# Designing a helical minibinder against carbon monoxide dehydrogenase

A tyrosine stands out in the binding site of this carbon monoxide dehydrogenase, offering a polar hydroxyl among largely nonpolar side chains. The starting minibinder has 63 residues and lays its first helix along this site. All structures here are modeled, and their consequences for binding are estimates that no experiment has checked.

Target sequence, possibly a single domain: MRATLRSIWREKLTYGRFRGADSRRLRKGDCFVKVDGSYTFNTDRETVWNALLSPDVLSGCIPGSEKFVSTGPESYDIAMRIKIAAMTGNYTGKITIRNRVDLQSYTMIVEGTGRSGTVRGEGDFTFTETNGVTTVNIVGDARVSGVIARVGQRLLGSASKMLMNQFFDCLKSKVEA

Starting binder: NDSKKKMGEVLSYTFFYTLIIAIELAEIFEKNGGDPKKTAKDFKKVFKIPTKELEKVLKELED

Computed backbone of the complex, before any changes:
Amino acid sequence: MRATLRSIWREKLTYGRFRGADSRRLRKGDCFVKVDGSYTFNTDRETVWNALLSPDVLSGCIPGSEKFVSTGPESYDIAMRIKIAAMTGNYTGKITIRNRVDLQSYTMIVEGTGRSGTVRGEGDFTFTETNGVTTVNIVGDARVSGVIARVGQRLLGSASKMLMNQFFDCLKSKVEA
Amino acid sequence: NDSKKKMGEVLSYTFFYTLIIAIELAEIFEKNGGDPKKTAKDFKKVFKIPTKELEKVLKELED
Repeated sequence: MRATLRSIWREKLTYGRFRGADSRRLRKGDCFVKVDGSYTFNTDRETVWNALLSPDVLSGCIPGSEKFVSTGPESYDIAMRIKIAAMTGNYTGKITIRNRVDLQSYTMIVEGTGRSGTVRGEGDFTFTETNGVTTVNIVGDARVSGVIARVGQRLLGSASKMLMNQFFDCLKSKVEA
Repeated sequence: NDSKKKMGEVLSYTFFYTLIIAIELAEIFEKNGGDPKKTAKDFKKVFKIPTKELEKVLKELED
């Protein structure tokens, strides 16, 4: 039993690396996650855009946020402290913004690390407005290292979607009230 | 000059946050022996996430 389970895990983790072009089925400590979404707001685009620059939204809608400090043109140092079940995780990272068109779009690159893993992600964010309704579209992906392979790919996708939806629900409550 | 700095891109921070919390969820789920109820209880102490919704997501990984 032990040898069989171990052999299966090793084959699954290394199998994807053999094929180069399609490695998403097996990851040796890595998971690749798509983070896509489309969210609508019954308000103008500038109101949504400006709320996403607001410390009140950060502190009110993102538990555990600690640091978000500009380190240059379109770059930021970030930190968060997360305490769950008496375990404390400190995460630090960098955000880089590229191709910014005010009120319309930008590309985000994030790299971060902490006790449980490392993240590198990219996202394209677009803001459109029609008849007083703003739509924010997110097309992004990330590589996450250090995740337990058995649950990693599916759990990261499902959990990320759930958490993103909760953030946007909170954001709606702040901009539509 | 501080007036020329834009305070954070909250959306970008949120993107990072969701990935980090998802990582922690996976770690705690494995540490709890794959128990959805125990894991959801551990998370509700920190995050105001509906426990039943989180438990449902975790149960789908058992099957």

Each variant mutates the reference, the best binder so far, and replaces it only if predicted to bind better.

## 1. p.Lys6Met/p.Leu19Trp

Binder Lys6, in a loop, grazes target Tyr76 and Arg100, while Leu19 in helix 1 packs against target Val119 and Ala142. The predicted effect on affinity is strongly detrimental. No reliable pose emerges. Tryptophan may be too bulky for the leucine's space, although the two mutations cannot be separated.

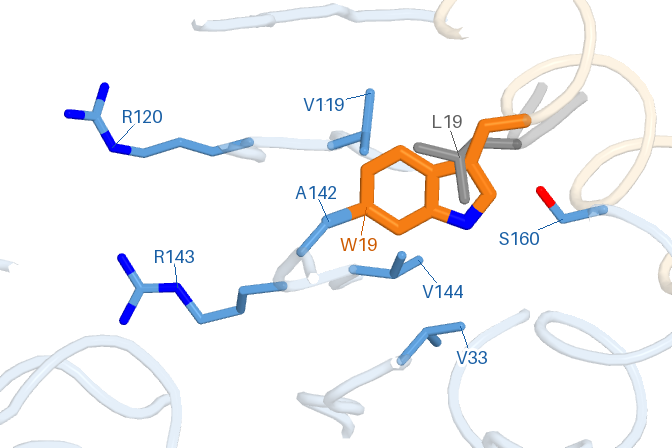
The p.Leu19Trp site near Val119, Ala142 and Val144, with the old side chain gray, the new one orange and target residues blue. In every panel, a dashed line is a polar contact in that particular model; the text follows the consensus of the predictions, so the two can differ.

## 2. p.Ile23Thr

Ile23 in helix 1 rests against target Ser116, Val144 and Val147. With threonine in place, the binder is predicted to underperform the reference. Its pose becomes uncertain, probably because a smaller, polar side chain covers the valines poorly.

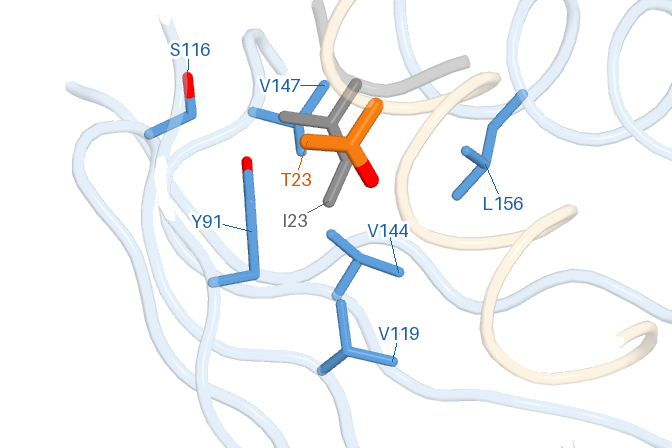
The p.Ile23Thr site with target Ser116, Val144 and Val147.

## 3. p.Gly8Asn

Loop residue Gly8 only brushes target Leu52, Leu53, Phe68 and Tyr76. The computed binding verdict on asparagine is neutral. Asn8 still skims the leucines, and binder Phe15 gains target Met164. This side chain seems to add little.

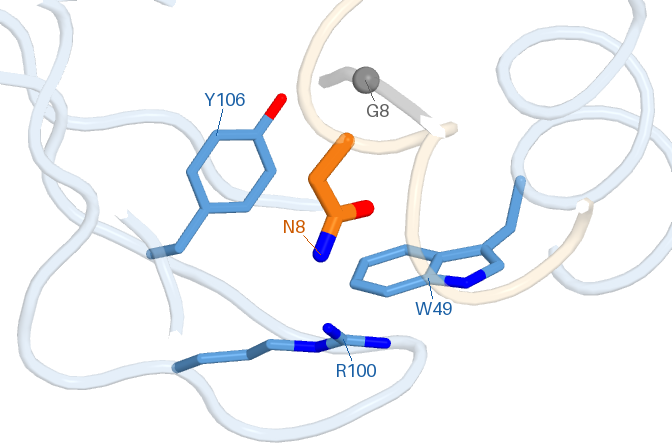
The p.Gly8Asn site with target Trp49, Arg100 and Tyr106, the old binder superposed on the new pose.

## 4. p.Tyr17Glu/p.Pro50Met/p.Leu54Tyr

Tyr17 in helix 1 packs against target Ile62, Pro63 and Met80. Loop residue Pro50 grazes target Gln166, and Leu54 in helix 3 meets target Met162. The expected effect on affinity is severely detrimental. The model finds no dependable pose. A negative charge against nonpolar residues is one possible cause, but any of the mutations could contribute.

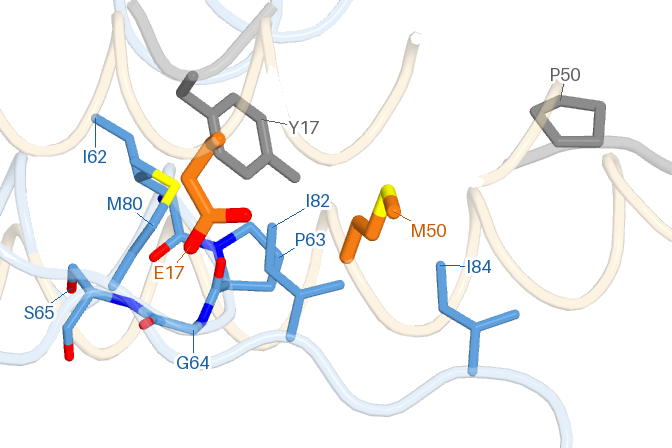
The p.Tyr17Glu/p.Pro50Met mutations with target Ile62, Pro63 and Met80, the variant superposed on the earlier pose.

## 5. p.Thr18Tyr

Thr18 in helix 1 sits against target Ser160, Leu163 and Met164. Carrying tyrosine, the binder is expected to fall short of the reference. It cannot be placed with confidence, suggesting too little room for an aromatic ring.

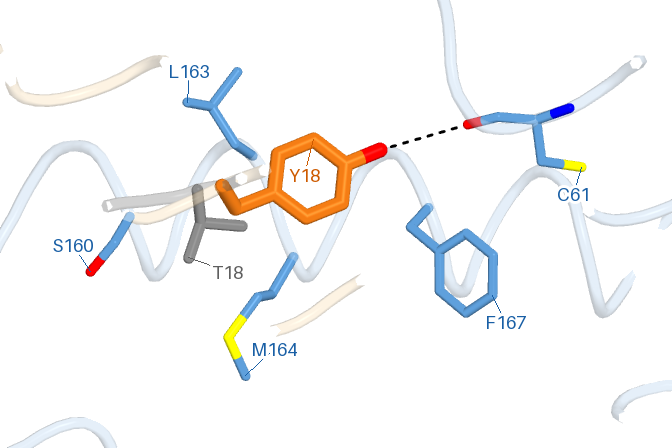
The p.Thr18Tyr site with target Ser160, Leu163 and Met164.

## 6. p.Val10Ile/p.Glu24Ala/p.Lys31Arg

In helix 1, Val10 packs against target Leu52, Leu58 and Phe167, sharing a backbone hydrogen bond with Leu52. Glu24 hydrogen-bonds to target Tyr91 and Ser116 and forms a salt bridge with Arg115, while Lys31 touches target Met87. The modeled binding verdict is unfavorable. No convincing pose remains. Alanine cannot make the glutamate's polar bonds, a plausible cost that this combination does not isolate.

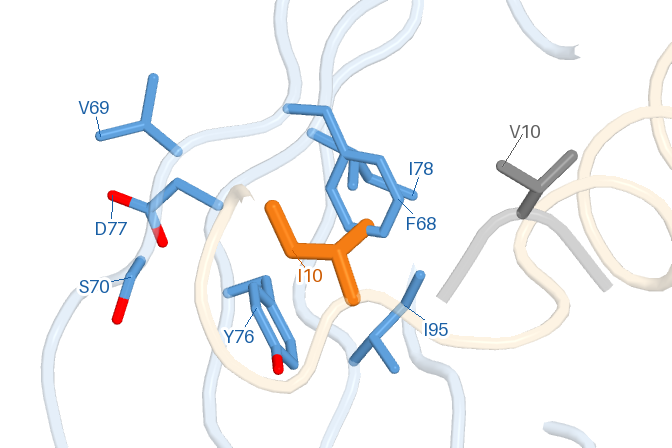
The p.Val10Ile mutation with target Phe68, Tyr76 and Ile78, the variant superposed on the earlier pose.

## 7. p.Ile28Ala

Ile28 in helix 1 leans on target Ile84. The predicted effect on affinity is beneficial, and this variant becomes the reference. Ala28 has no steady partner. Elsewhere, binder Met7 gains target Leu52, Tyr106 and Phe127, while contacts with target Met80, Met87 and Ile97 lapse. Removing bulk may let the helix settle differently, but the contacts offer no clear explanation.

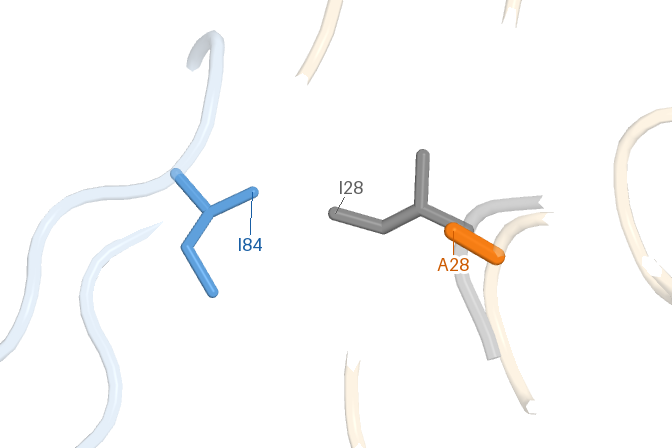
The p.Ile28Ala site with target Ile84.

## 8. p.Ala22Ser

Ala22 in helix 1 packs against target Leu156. With serine in place, the binder is predicted to outbind the reference, so Ser22 is retained. It keeps that packing and hydrogen-bonds to the backbone and side chain of target Ser160. The gain probably comes from a hydroxyl that finds partners while adding little volume.

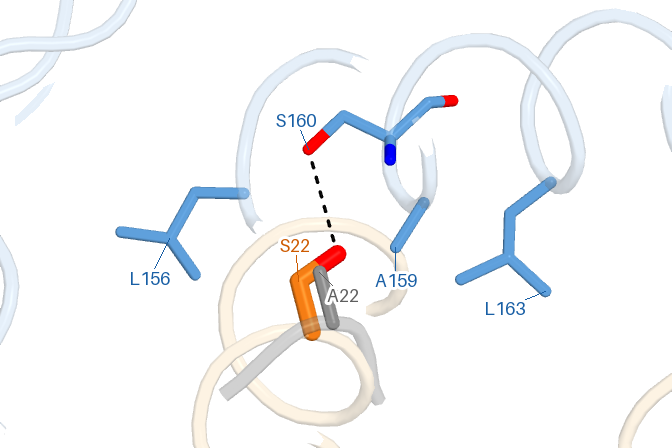
The p.Ala22Ser site with target Leu156 and Ser160.

## 9. p.Phe15Trp/p.Tyr17Met/p.Glu27Asp

In helix 1, Phe15 lies against target Val35, Met108, Val110, Gly121 and Gly140, and Tyr17 covers target Ile62, Pro63, Met80 and Ile82. Glu27 touches target Ser116 and forms a salt bridge with target Lys28. The computed binding verdict is strongly unfavorable.

Trp15 reaches additional target residues, including Glu122 and Asp141, but Met17 loses Ile82 and the shorter Asp27 loses the salt bridge. Backbone hydrogen bonds to target Arg154 and Gln166 also disappear. Crowding by tryptophan could contribute, though no single mutation can be blamed. Touching more of the target need not mean fitting it better.

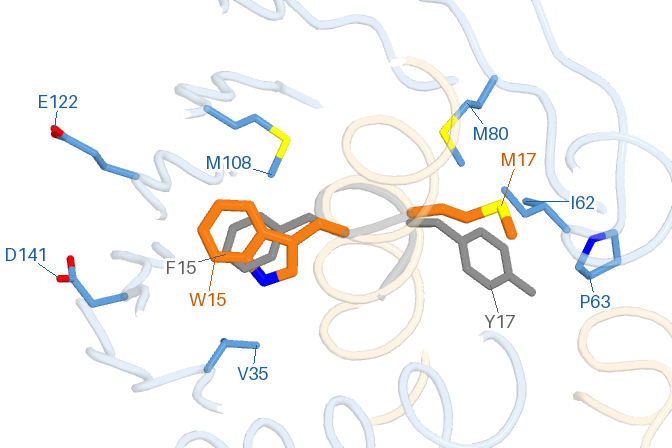
The p.Phe15Trp/p.Tyr17Met sites with target Val35, Ile62, Pro63, Met80 and Met108.

## 10. p.Thr18Ser

Thr18 again packs against target Ser160, Leu163 and Met164. No effect on affinity is expected from serine. It keeps the same partners, so the threonine methyl appears dispensable.

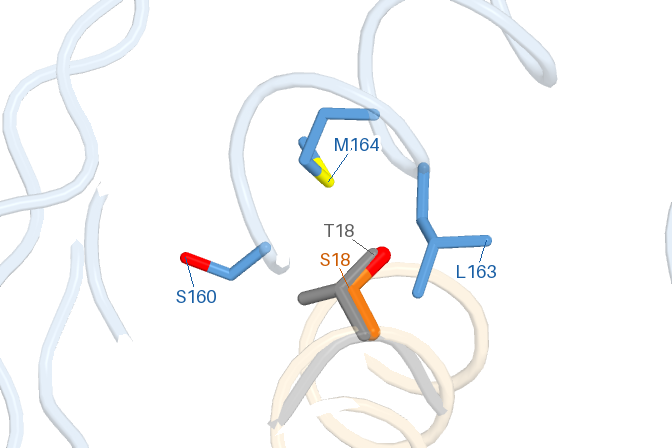
The p.Thr18Ser site with target Ser160, Leu163 and Met164.

## 11. p.Phe47Leu/p.Glu60Arg

Loop residue Phe47 rests on target Met162 and Leu163, and Glu60 in helix 3 makes a backbone hydrogen bond with target Arg154. With both mutations, the binder is predicted to match the reference. Neither new residue holds a steady contact, and binder Met7 shifts toward target Ser54, Pro55 and Leu58. The lost interactions may be minor or offset by this rearrangement.

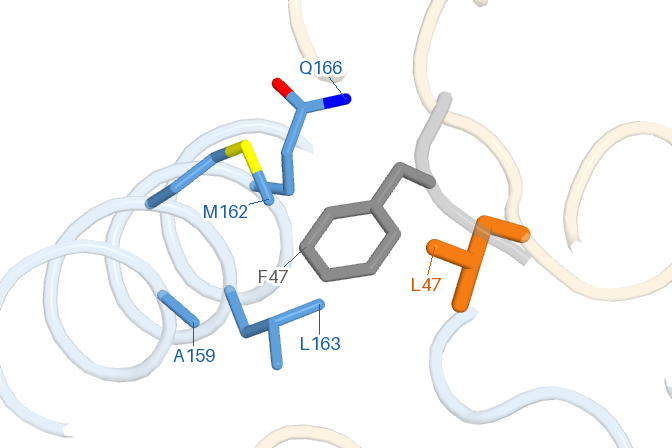
The p.Phe47Leu site with target Met162 and Leu163.

## 12. p.Leu25Arg

Leu25 in helix 1 packs against target Leu155. For arginine, the modeled binding verdict is strongly unfavorable. The pose is no longer well defined, plausibly because a long, charged side chain disrupts nonpolar packing.

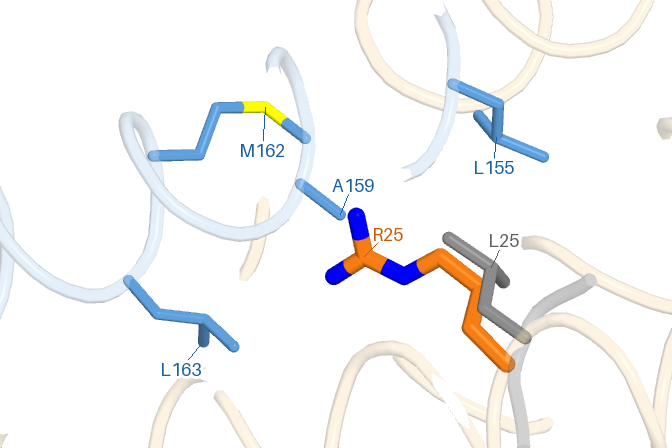
The p.Leu25Arg site with target Leu155, Ala159 and Met162.

## 13. p.Thr18Leu/p.Asp42Pro/p.Lys48Leu

Thr18 meets target Ser160, Leu163 and Met164. Asp42 in helix 2 and loop residue Lys48 pack against target Ala85 and Gln166, respectively, each with a backbone hydrogen bond. The predicted effect on affinity is detrimental.

Leu18 adds target Val35 and Leu48 adds target Pro63, but Pro42 keeps only its hydrogen bond, and binder Ile23 loses target Val147. Bulk at position 18 or proline within a helix could be responsible.

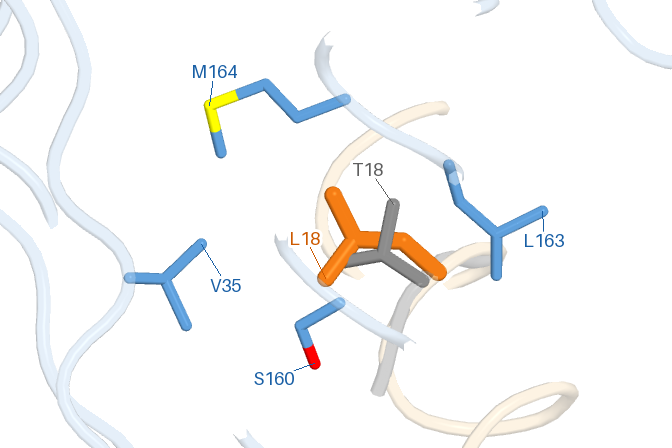
The p.Thr18Leu site with target Val35, Ser160, Leu163 and Met164.

## 14. p.Val10Ser/p.Asp42Glu/p.Leu61Ala

Val10 packs against target Leu52, Leu53, Leu58 and Phe167. Asp42 holds target Ala85, and Leu61 in helix 3 touches target Arg154 and Leu155. With these mutations, the binder is expected to outbind the reference, and all three carry forward.

Ser10 hydrogen-bonds to the backbones of target Leu52 and Leu58. Glu42 preserves the Ala85 interactions, Ala61 keeps only Leu155, and binder Tyr13 gains a bond to the backbone of target Lys67. The new hydrogen bonds may help, but the credit belongs to the combination.

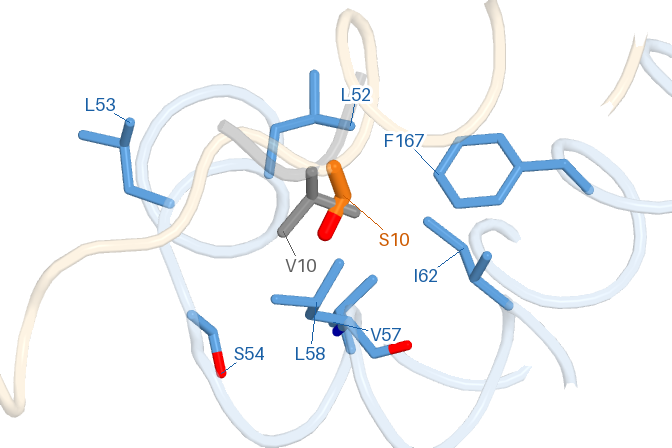
The p.Val10Ser site with target Leu52, Leu58 and Phe167.

## 15. p.Ser12Gly/p.Thr18Ser

Ser12 in helix 1 touches target Ile95 and Met108, while Thr18 lies against target Ser160, Leu163 and Met164. The computed binding verdict is neutral. Gly12 makes only glancing contact, Ser18 loses Leu163, and nearby binder aromatics shift their packing. Small residues seem adequate at both positions.

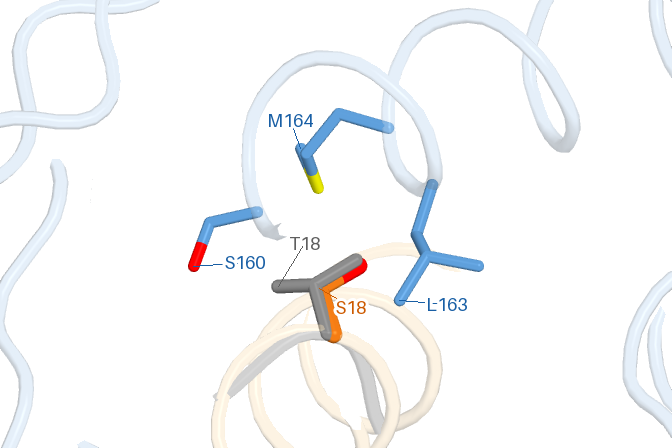
The p.Thr18Ser site with target Ser160, Leu163 and Met164.

## 16. p.Tyr17Arg

Tyr17 covers target Ile62, Pro63, Met80 and Ile82. Arginine is expected to leave affinity about unchanged. It keeps Pro63 and Met80, although binder Glu24 loses its salt bridge to target Arg115. Arginine's hydrocarbon stem may partly replace the ring, so this position need not be aromatic.

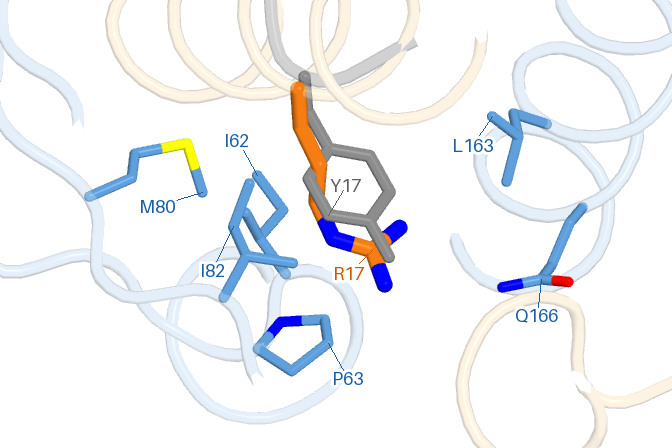
The p.Tyr17Arg site with target Ile62, Pro63, Met80 and Ile82.

## 17. p.Ile20Met

Ile20 in helix 1 packs against target Met80 and Tyr91. With methionine in place, the binder is predicted to match the reference. Met20 also reaches target Thr113 and Val119, but the cost of ordering a flexible side chain may cancel that gain.

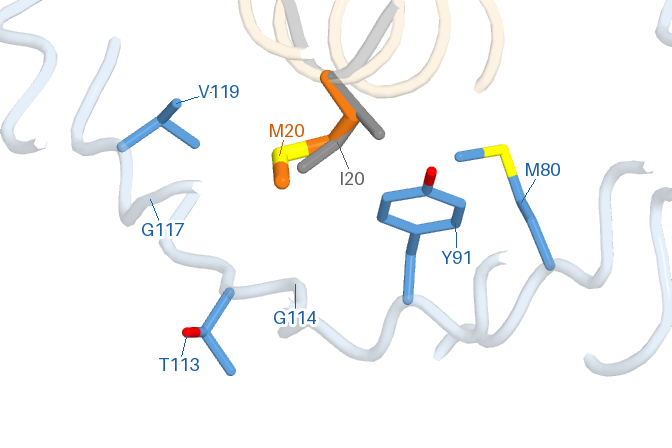
The p.Ile20Met site with target Met80, Tyr91, Thr113 and Val119.

## 18. p.Tyr17Arg/p.Glu24Lys

Tyr17 covers the target patch around Pro63. Glu24 touches target Ile84 and bonds with Tyr91, Ser116 and Arg115. The modeled binding verdict is unfavorable. Arg17 again keeps Pro63 and Met80, while Lys24 merely packs against Tyr91. Because p.Tyr17Arg alone is neutral, the charge reversal is the likely cause: it removes hydrogen bonds and places a positive charge near target Arg115.

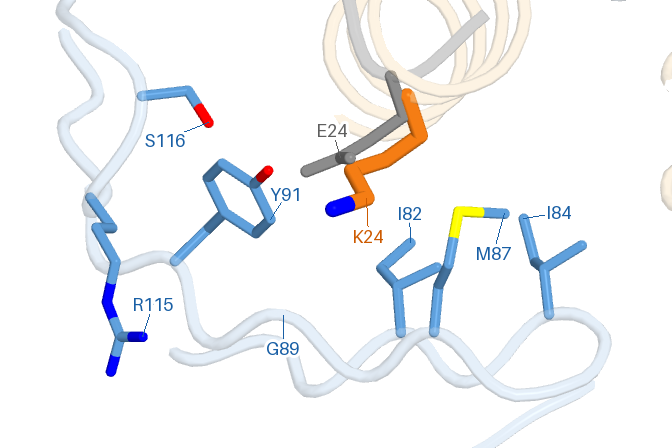
The p.Glu24Lys site with target Tyr91, Arg115 and Ser116.

## 19. p.Thr18Ser/p.Ile49Val

Thr18 packs against target Ser160, Leu163 and Met164, and loop residue Ile49 touches target Met162. The predicted effect on affinity is beneficial, and both mutations are kept.

Both residues retain their partners. Binder Leu54 gains target Met162, while binder Phe16 loses target Tyr91 and Val119. Serine's earlier neutrality hints that Val49 helps, perhaps by making room for Leu54, but valine is never tested alone.

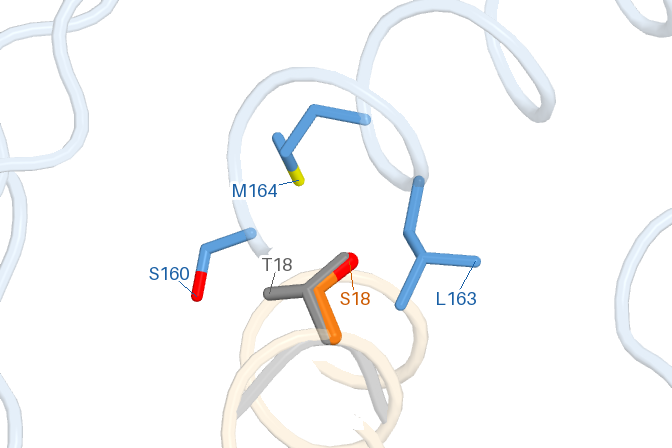
The p.Thr18Ser site with target Ser160, Leu163 and Met164.

## The final design

Variant 19 is the best overall, with a confidently modeled interface and far better predicted binding than the start. It carries p.Val10Ser/p.Thr18Ser/p.Ala22Ser/p.Ile28Ala/p.Asp42Glu/p.Ile49Val/p.Leu61Ala.

Final binder: NDSKKKMGESLSYTFFYSLIISIELAEAFEKNGGDPKKTAKEFKKVFKVPTKELEKVLKEAED

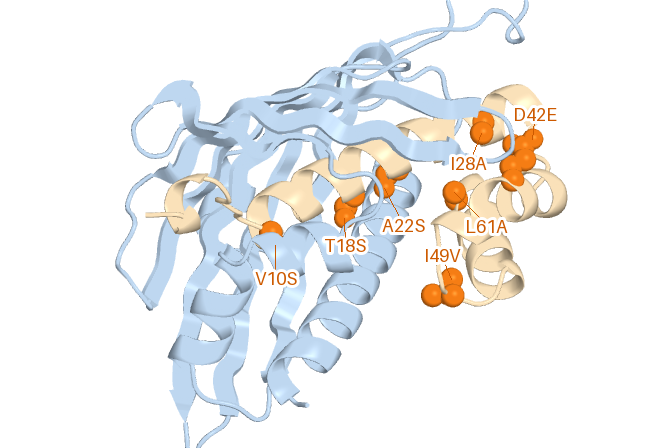
The final complex, with the target pale blue, the binder pale orange and side chains that differ from the start as orange spheres.

## What the target wants

The predictions favor a helix with a largely hydrophobic face. Binder Leu11, Tyr13, Phe15, Phe16, Leu19, Ile20, Ile21 and Ile23 supply its packing, although most are never varied alone. Helices 2 and 3 and the adjoining loop add contacts around target Ala85, Leu155, Met162 and Gln166.

Polar groups are favored where they find partners: binder Ser22 beside target Ser160, Glu24 beside target Tyr91, Ser116 and Arg115, and possibly Ser10 beside the target backbone. Small side chains suit positions 18 and 28, while position 17 tolerates arginine and position 20 methionine.

The predictions argue against a ring at position 18, threonine at 23, arginine at 25 and lysine at 24. Tryptophan at 15 or 19 is also suspect, though that evidence comes only from combined mutations.